# Design review: a minibinder for MmcQ-like protein

Target, MmcQ-like protein: MTRDEVIAWCLAQPGAVETYPFGEHVLVVKVTGKAFAYIGFAENSIALRCGVTAEEAAAVRARHPDAMRPMGYQSRHGWNTITLDSSIPDAELQELLAASYDHARS

Starting binder: SNLLEEEIEKIVQAIFIKAYFLKKENISEEEKKSELYKFTIDLIKKNGFQEYKEEIIEKLEEVAKEEGVDKDLVNFLKKAVKDVQ

Predicted structure:
Amino acid sequence: MTRDEVIAWCLAQPGAVETYPFGEHVLVVKVTGKAFAYIGFAENSIALRCGVTAEEAAAVRARHPDAMRPMGYQSRHGWNTITLDSSIPDAELQELLAASYDHARS
Amino acid sequence: SNLLEEEIEKIVQAIFIKAYFLKKENISEEEKKSELYKFTIDLIKKNGFQEYKEEIIEKLEEVAKEEGVDKDLVNFLKKAVKDVQ
């Protein structure tokens, strides 16, 4: 999935809100006032919540160690940064997006 | 109270998220520091948390220890919090 496809997917979700709390170079998509995707335009990457702990996030990124890394300063809350290099199958990336969306809603 | 602690944690989290994304911007280190300083001060003022500097500093240190944040960044942020009027 490209960055534009990720944005379109995120904004199609029920209750999704487009926000820019950190300036115009970072899109933060929120639901119920909670972030579920960080989309930085300075590099071709996104950040998603892949669990509630650092251990859960590590388990997810172990499947794609070249494309995924802990999100800096947020890793203890289960956030990973994902490089959009097409190495992750689209269906799997959509599952990660859906899981992050579900975390924000709970 | 749990509500106060939650709000302080949200403020500190936002500061570190801003710092994270500033590292990715193609601007000078001086500009990154200036933007982070202004963001930190403005965030605390806008939320009305000028009276909670000690609590914000304590939470900054707690998170920095847990996330392995560079000491120079932590010291810079503590100075910014102390400078809030």

Every structure here is a computed model of the binder with its target, and every outcome is a prediction rather than a measurement.

## 1. Phe39→Ile

Binder Phe39, in helix 2, rests against target Phe22. With isoleucine in its place, the candidate ranks lower than the starting design, which remains the reference. Ile39 still reaches Phe22, and binder Ala19 picks up target Tyr73. A smaller, branched side chain probably covers Phe22 less well than an aromatic ring does.

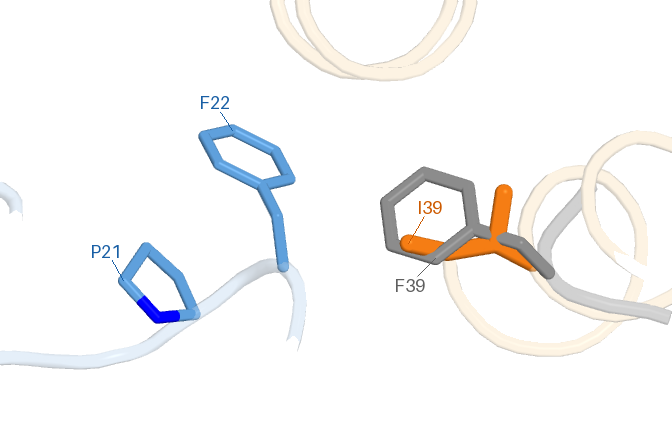
Phe39→Ile beside target Pro21 and Phe22, with the old side chain in gray, the new one in orange and target residues in blue. Each close-up shows one of several predicted models, with close polar atoms joined by dashes; the text follows the consensus of the predictions, so the two can differ.

## 2. Lys24→Gln

In helix 1, binder Lys24 forms a salt bridge with target Glu43 but also lies near the like charge of target Arg69. The glutamine candidate scores above the reference and replaces it. Gln24 keeps the packing against Glu43 with neither charge interaction. The salt bridge appears dispensable, perhaps because repulsion from Arg69 offsets it.

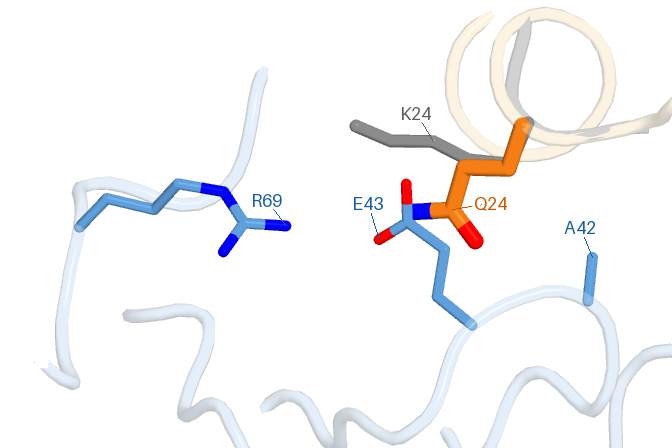
Lys24→Gln with target Ala42, Glu43 and Arg69.

## 3. Tyr20→Arg

Binder Tyr20, in helix 1, lies across the target's Met71, Gly72 and Tyr73 and hydrogen-bonds to its Thr81. Arginine here is expected to reduce affinity sharply, and the edit is dropped. The model finds no reliable placement for this binder. A flexible cation may be a poor substitute for a flat ring against this loop, particularly with target Arg69 nearby.

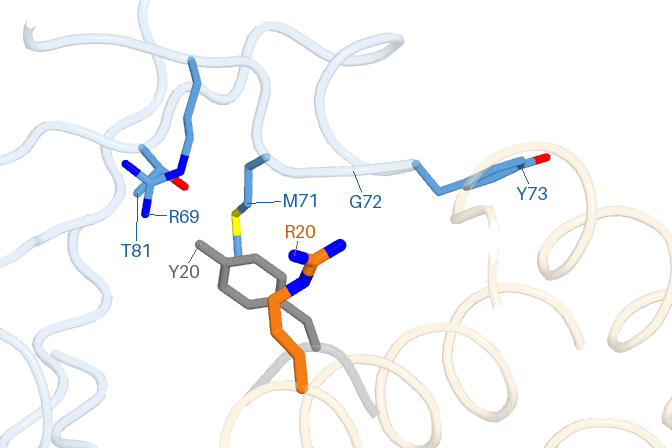
Tyr20→Arg with target Arg69, Met71, Gly72, Tyr73 and Thr81.

## 4. Phe39→Gln

This edit puts a polar amide where the binder's Phe39 ring meets target Phe22. The candidate ranks far lower, so the reference stands. Its binding arrangement is too uncertain to assign contacts. Glutamine plausibly removes nonpolar surface needed to cover Phe22, and could also disturb packing between the binder's helices.

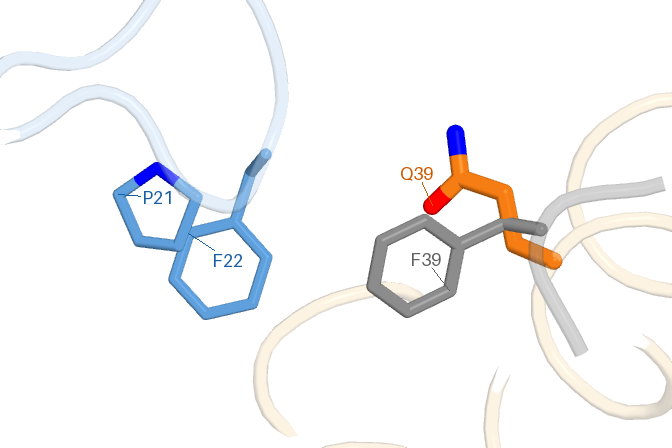
Phe39→Gln near target Pro21 and Phe22.

## 5. Gln24→Leu

Leucine replaces binder Gln24, which leans on target Glu43. The candidate scores about level with the reference, and glutamine stays. Leu24 also meets Glu43; binder Ala19 and Leu73 gain contact with target Tyr73, while binder Phe21 loses target Gly40. Position 24 does not seem to depend on glutamine's amide.

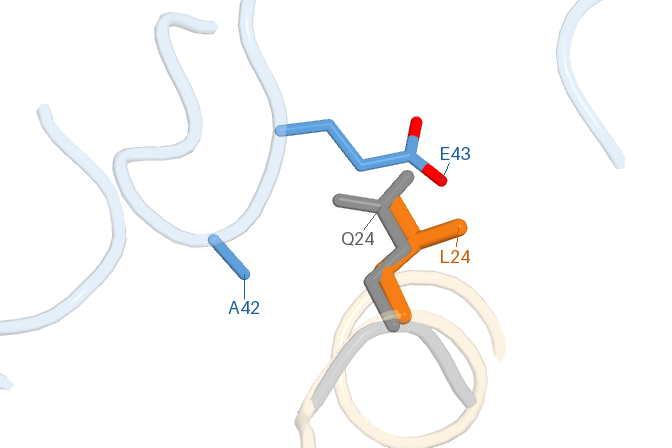
Gln24→Leu beside target Ala42 and Glu43.

## 6. Phe39→Arg

Binder Phe39, the ring next to target Phe22, becomes a long, positively charged arginine. This candidate scores far below the reference and is set aside. No dependable complex emerges. Although arginine can stack on aromatic rings, the cost of burying its charge in a nonpolar setting may outweigh that benefit.

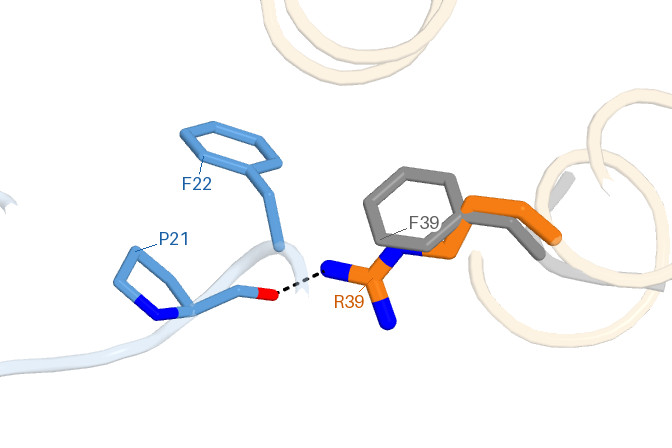
Phe39→Arg with target Pro21 and Phe22.

## 7. Phe39→Leu

Leucine keeps binder position 39 hydrophobic while removing the ring that touches target Phe22. The edit is expected to reduce affinity greatly, and phenylalanine is retained. Leu39 makes no lasting target contact, although binder Ala19 gains target Tyr73. Hydrophobicity alone looks insufficient, and the ring's reach and flat shape probably matter too.

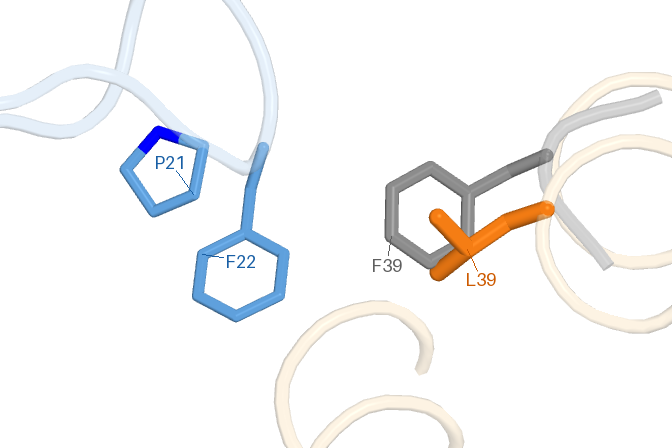
Phe39→Leu alongside target Pro21 and Phe22.

## 8. Tyr20→His

A smaller ring replaces binder Tyr20, which covers the target's Met71, Gly72 and Tyr73 and bonds to its Thr81. The ranking is essentially unchanged, and the reference keeps tyrosine.

His20 covers the same loop residues but hydrogen-bonds to the Gly72 backbone instead. Binder Ile17 gains target Met71, and binder Phe21 loses target Gly40. Set beside the arginine result, this suggests that a ring with a polar group matters more than the particular bond to Thr81.

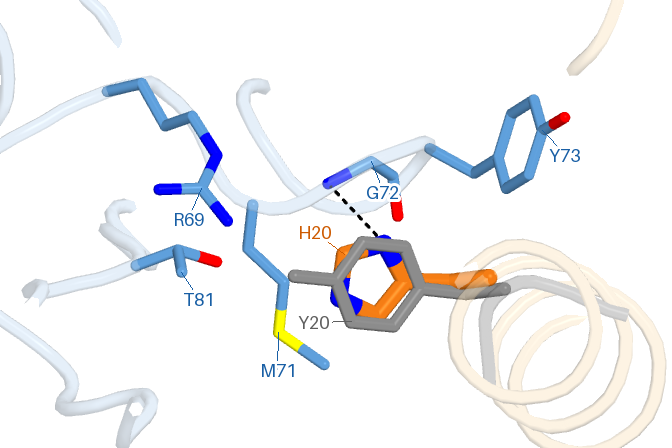
Tyr20→His among target Arg69, Met71, Gly72, Tyr73 and Thr81.

## 9. Ile17→His

Binder Ile17, in helix 1, nestles among target Phe22, Tyr38 and Gln74. The histidine candidate ranks much lower and is not carried forward. It cannot be positioned on the target with confidence. A likely explanation is that a rigid, polar ring fits poorly in a largely aromatic pocket suited to a compact hydrophobic group.

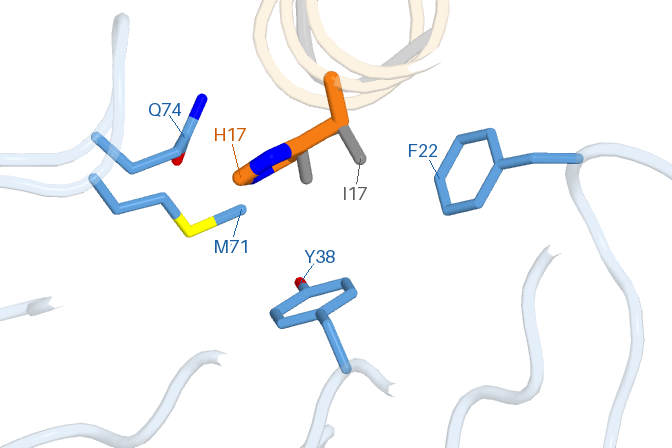
Ile17→His, with the variant laid onto the reference's pose, among target Phe22, Tyr38, Met71 and Gln74.

## 10. Gln13→Glu and Glu25→Leu

In the reference, binder Gln13 in helix 1 only grazes target Gln74 and His77, and binder Glu25, in the following loop, brushes target His25 and Ala42. Together the edits are expected to enhance affinity, and both enter the reference.

Glu13 forms a salt bridge with target Arg76 and a hydrogen bond to His77, while Leu25 settles against His25. Binder Phe21 loses target Gly40. Charge pairing and added nonpolar packing are both plausible contributors, and this candidate cannot separate them.

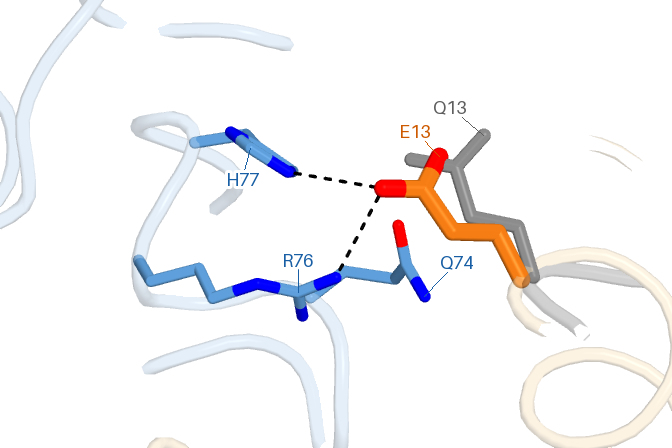
Gln13→Glu with target Gln74, Arg76 and His77.

## 11. Glu13→Val

Valine takes the place of binder Glu13, the partner of target Arg76 and His77. The result scores below the reference, so glutamate stays. Val13 loses both polar interactions and only skims target Gln74. Because binder Leu25 is still present, the drop supports a contribution from the acid itself.

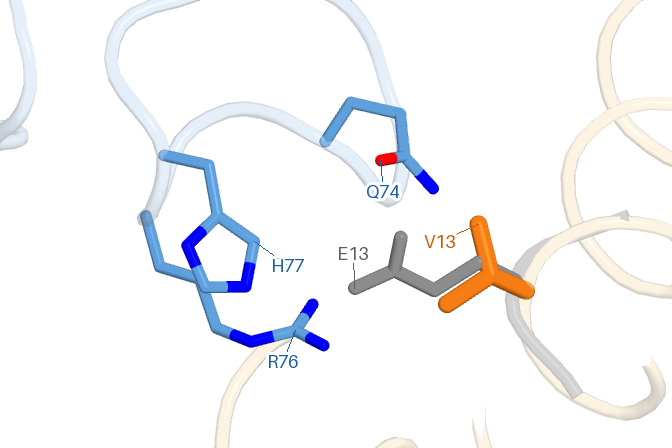
Glu13→Val near target Gln74, Arg76 and His77.

## 12. Glu58→Asn and Asp70→Glu

Neither binder Glu58, in helix 3, nor Asp70, in the loop after it, has a consistent target contact. Editing both leaves predicted affinity about the same, and neither edit is kept. Asn58 remains out of contact, whereas the longer Glu70 hydrogen-bonds to target Tyr73, which binder Leu73 now touches too. These extra contacts bring no evident gain, possibly because the new bond merely replaces one to water.

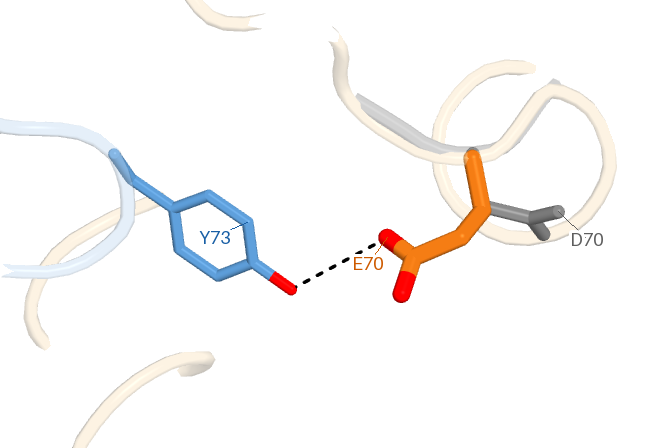
Asp70→Glu beside target Tyr73.

## 13. Glu7→Gln and Gln24→Lys

This candidate neutralizes binder Glu7, a helix 1 residue with no regular target partner, and restores lysine where Gln24 meets target Glu43. It ranks on a par with the reference, which is unchanged.

Gln7 stays off the interface, and Lys24 recovers both the Glu43 salt bridge and its proximity to target Arg69. The earlier advantage of glutamine does not reappear. It may depend on the surrounding sequence or be masked by the edit at position 7; the contacts do not say which.

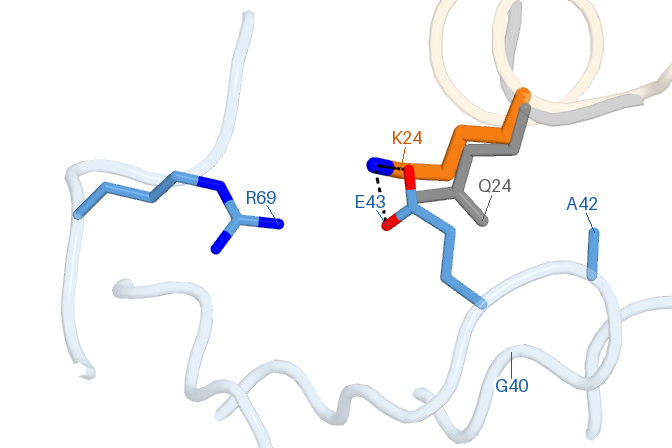
Gln24→Lys with target Gly40, Ala42, Glu43 and Arg69.

## 14. Glu13→Asp

Binder Glu13, which pairs with target Arg76 and hydrogen-bonds to target His77, is shortened by one methylene group. The candidate ranks higher and becomes the reference.

Asp13 preserves both interactions and adds packing against target Gln74, while binder Glu9 regains a salt bridge with Arg76 seen in the starting design. Since the charge is the same, geometry is the likely cause: the shorter acid may fit more snugly and give up less flexibility on binding.

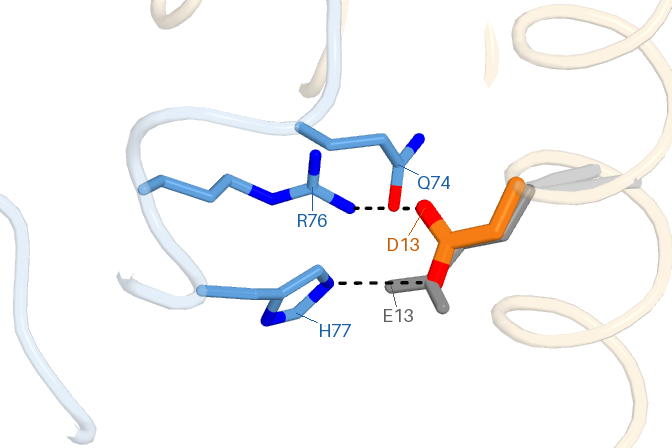
Glu13→Asp alongside target Gln74, Arg76 and His77.

## 15. Lys10→Glu

The edit reverses the charge of binder Lys10, a helix 1 residue without a persistent target contact. Expected affinity hardly moves, and lysine remains. Glu10 finds no partner either, which suggests that an acid in this part of the helix needs to reach specific target residues to help.

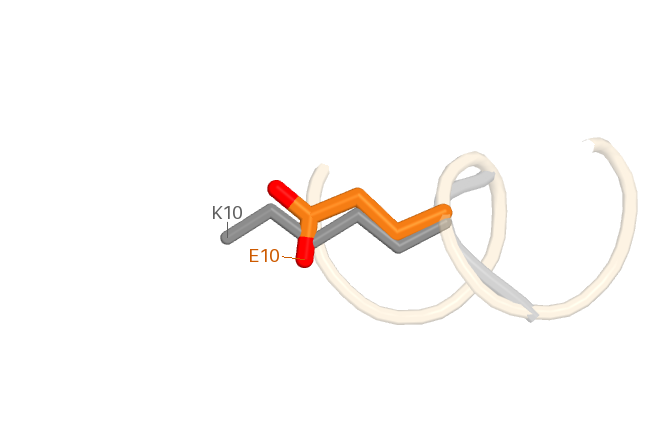
Lys10→Glu, with no target residue close enough to be drawn.

## 16. Gln24→Phe

A bulky aromatic group replaces binder Gln24 against target Glu43. The candidate scores roughly even with the reference and is not adopted.

Phe24 still touches Glu43, but contacts shift elsewhere. Binder Ile17 gains target Met71, and binder Asp13 loses its bond to target His77. Target Tyr73 trades packing with binder Tyr20 and a hydrogen bond to Lys23 for packing with binder Val63 and a hydrogen bond to Glu66. These gains and losses may cancel.

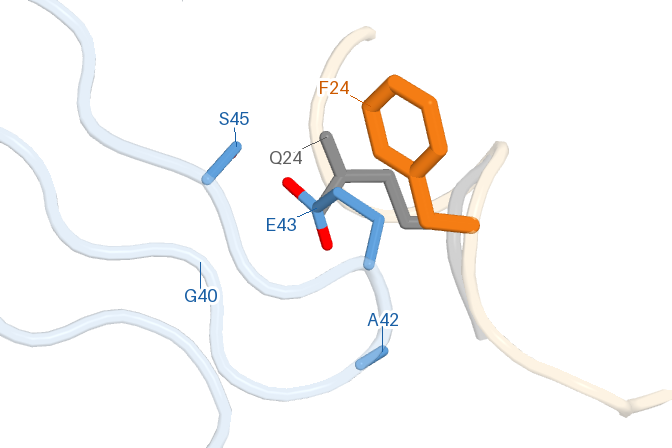
Gln24→Phe near target Gly40, Ala42, Glu43 and Ser45.

## 17. Phe16→Tyr and Leu77→Ile

Binder Phe16, in helix 1, sits against target Tyr73, while binder Leu77, in helix 4, has no sustained contact with the target. With both edited, the ranking holds steady and the reference is retained. Tyr16 keeps the Tyr73 packing, and Ile77 remains outside the interface. The added hydroxyl gains no target bond, so the ring probably does the same job as before.

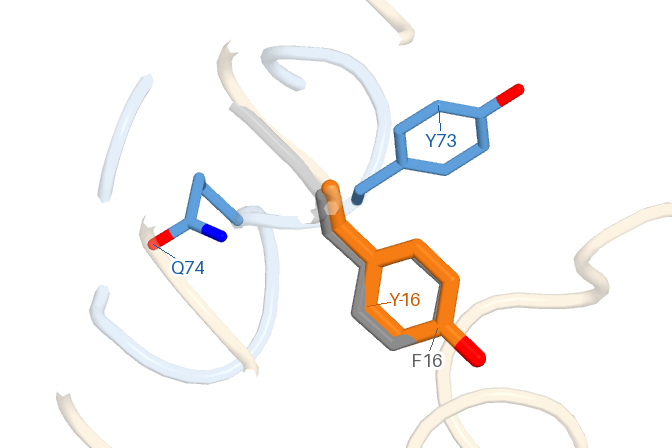
Phe16→Tyr with target Tyr73 and Gln74.

## 18. Ala14→Gln and Phe16→Tyr

Both edits fall in binder helix 1, where Ala14 touches target Phe22 and Phe16 touches target Tyr73. The candidate ranks alongside the reference, and neither edit is carried forward. Gln14 and Tyr16 keep the same partners. Position 14 appears to have room for a longer side chain, with no clear benefit in this pairing.

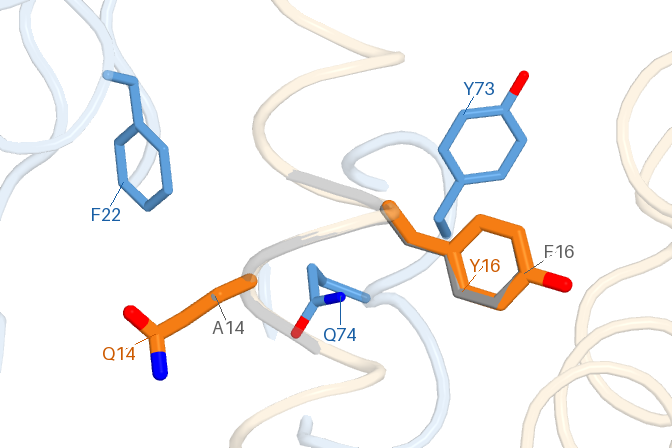
Ala14→Gln and Phe16→Tyr with target Phe22, Tyr73 and Gln74.

## The resulting design

The best design overall is candidate 14, which carries Gln13→Asp, Lys24→Gln and Glu25→Leu relative to the start. It ranks far higher than the starting binder, and its interface is predicted with confidence.

Final binder: SNLLEEEIEKIVDAIFIKAYFLKQLNISEEEKKSELYKFTIDLIKKNGFQEYKEEIIEKLEEVAKEEGVDKDLVNFLKKAVKDVQ

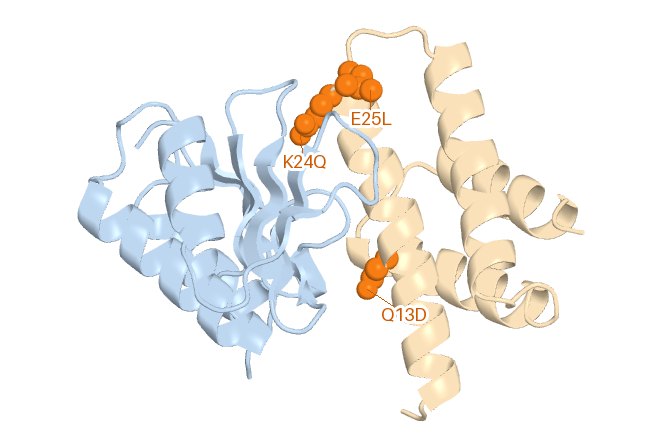
The whole final complex, with the target in pale blue, the binder in pale orange and the side chains that differ from the start as orange spheres.

## What this target wants from a binder

The predictions favor a hydrophobic, ring-rich center built on binder helix 1 and supported by helix 2. Around target Phe22, they prefer nonpolar Ile17 and aromatic Phe39, and every replacement tried at either position ranks lower. Along the target loop from Met71 to Tyr73, binder position 20 favors a ring that can hydrogen-bond, either tyrosine or histidine. Binder position 16 appears to accept phenylalanine or tyrosine against Tyr73.

Near target Arg76 and His77, the predictions favor an acid at binder position 13, with aspartate ahead of glutamate and valine behind. Binder Glu9 and Glu67 also form salt bridges with Arg76, binder Lys18 bonds to the target's Phe22 backbone, and binder Phe21 covers target Val26, Tyr38 and Met71, though no edit tests these residues. Binder Leu25 against target His25 is reasonable to keep, but its separate contribution is unknown.

Binder position 24 is permissive: leucine and phenylalanine match glutamine, and lysine trails it only in the starting background. The candidates with edits at positions 7, 10, 14, 58, 70 and 77 show no clear gain. The changes to avoid, on these predictions, are losing the ring at binder position 39, placing arginine at 20 or histidine at 17, and removing the acid at 13.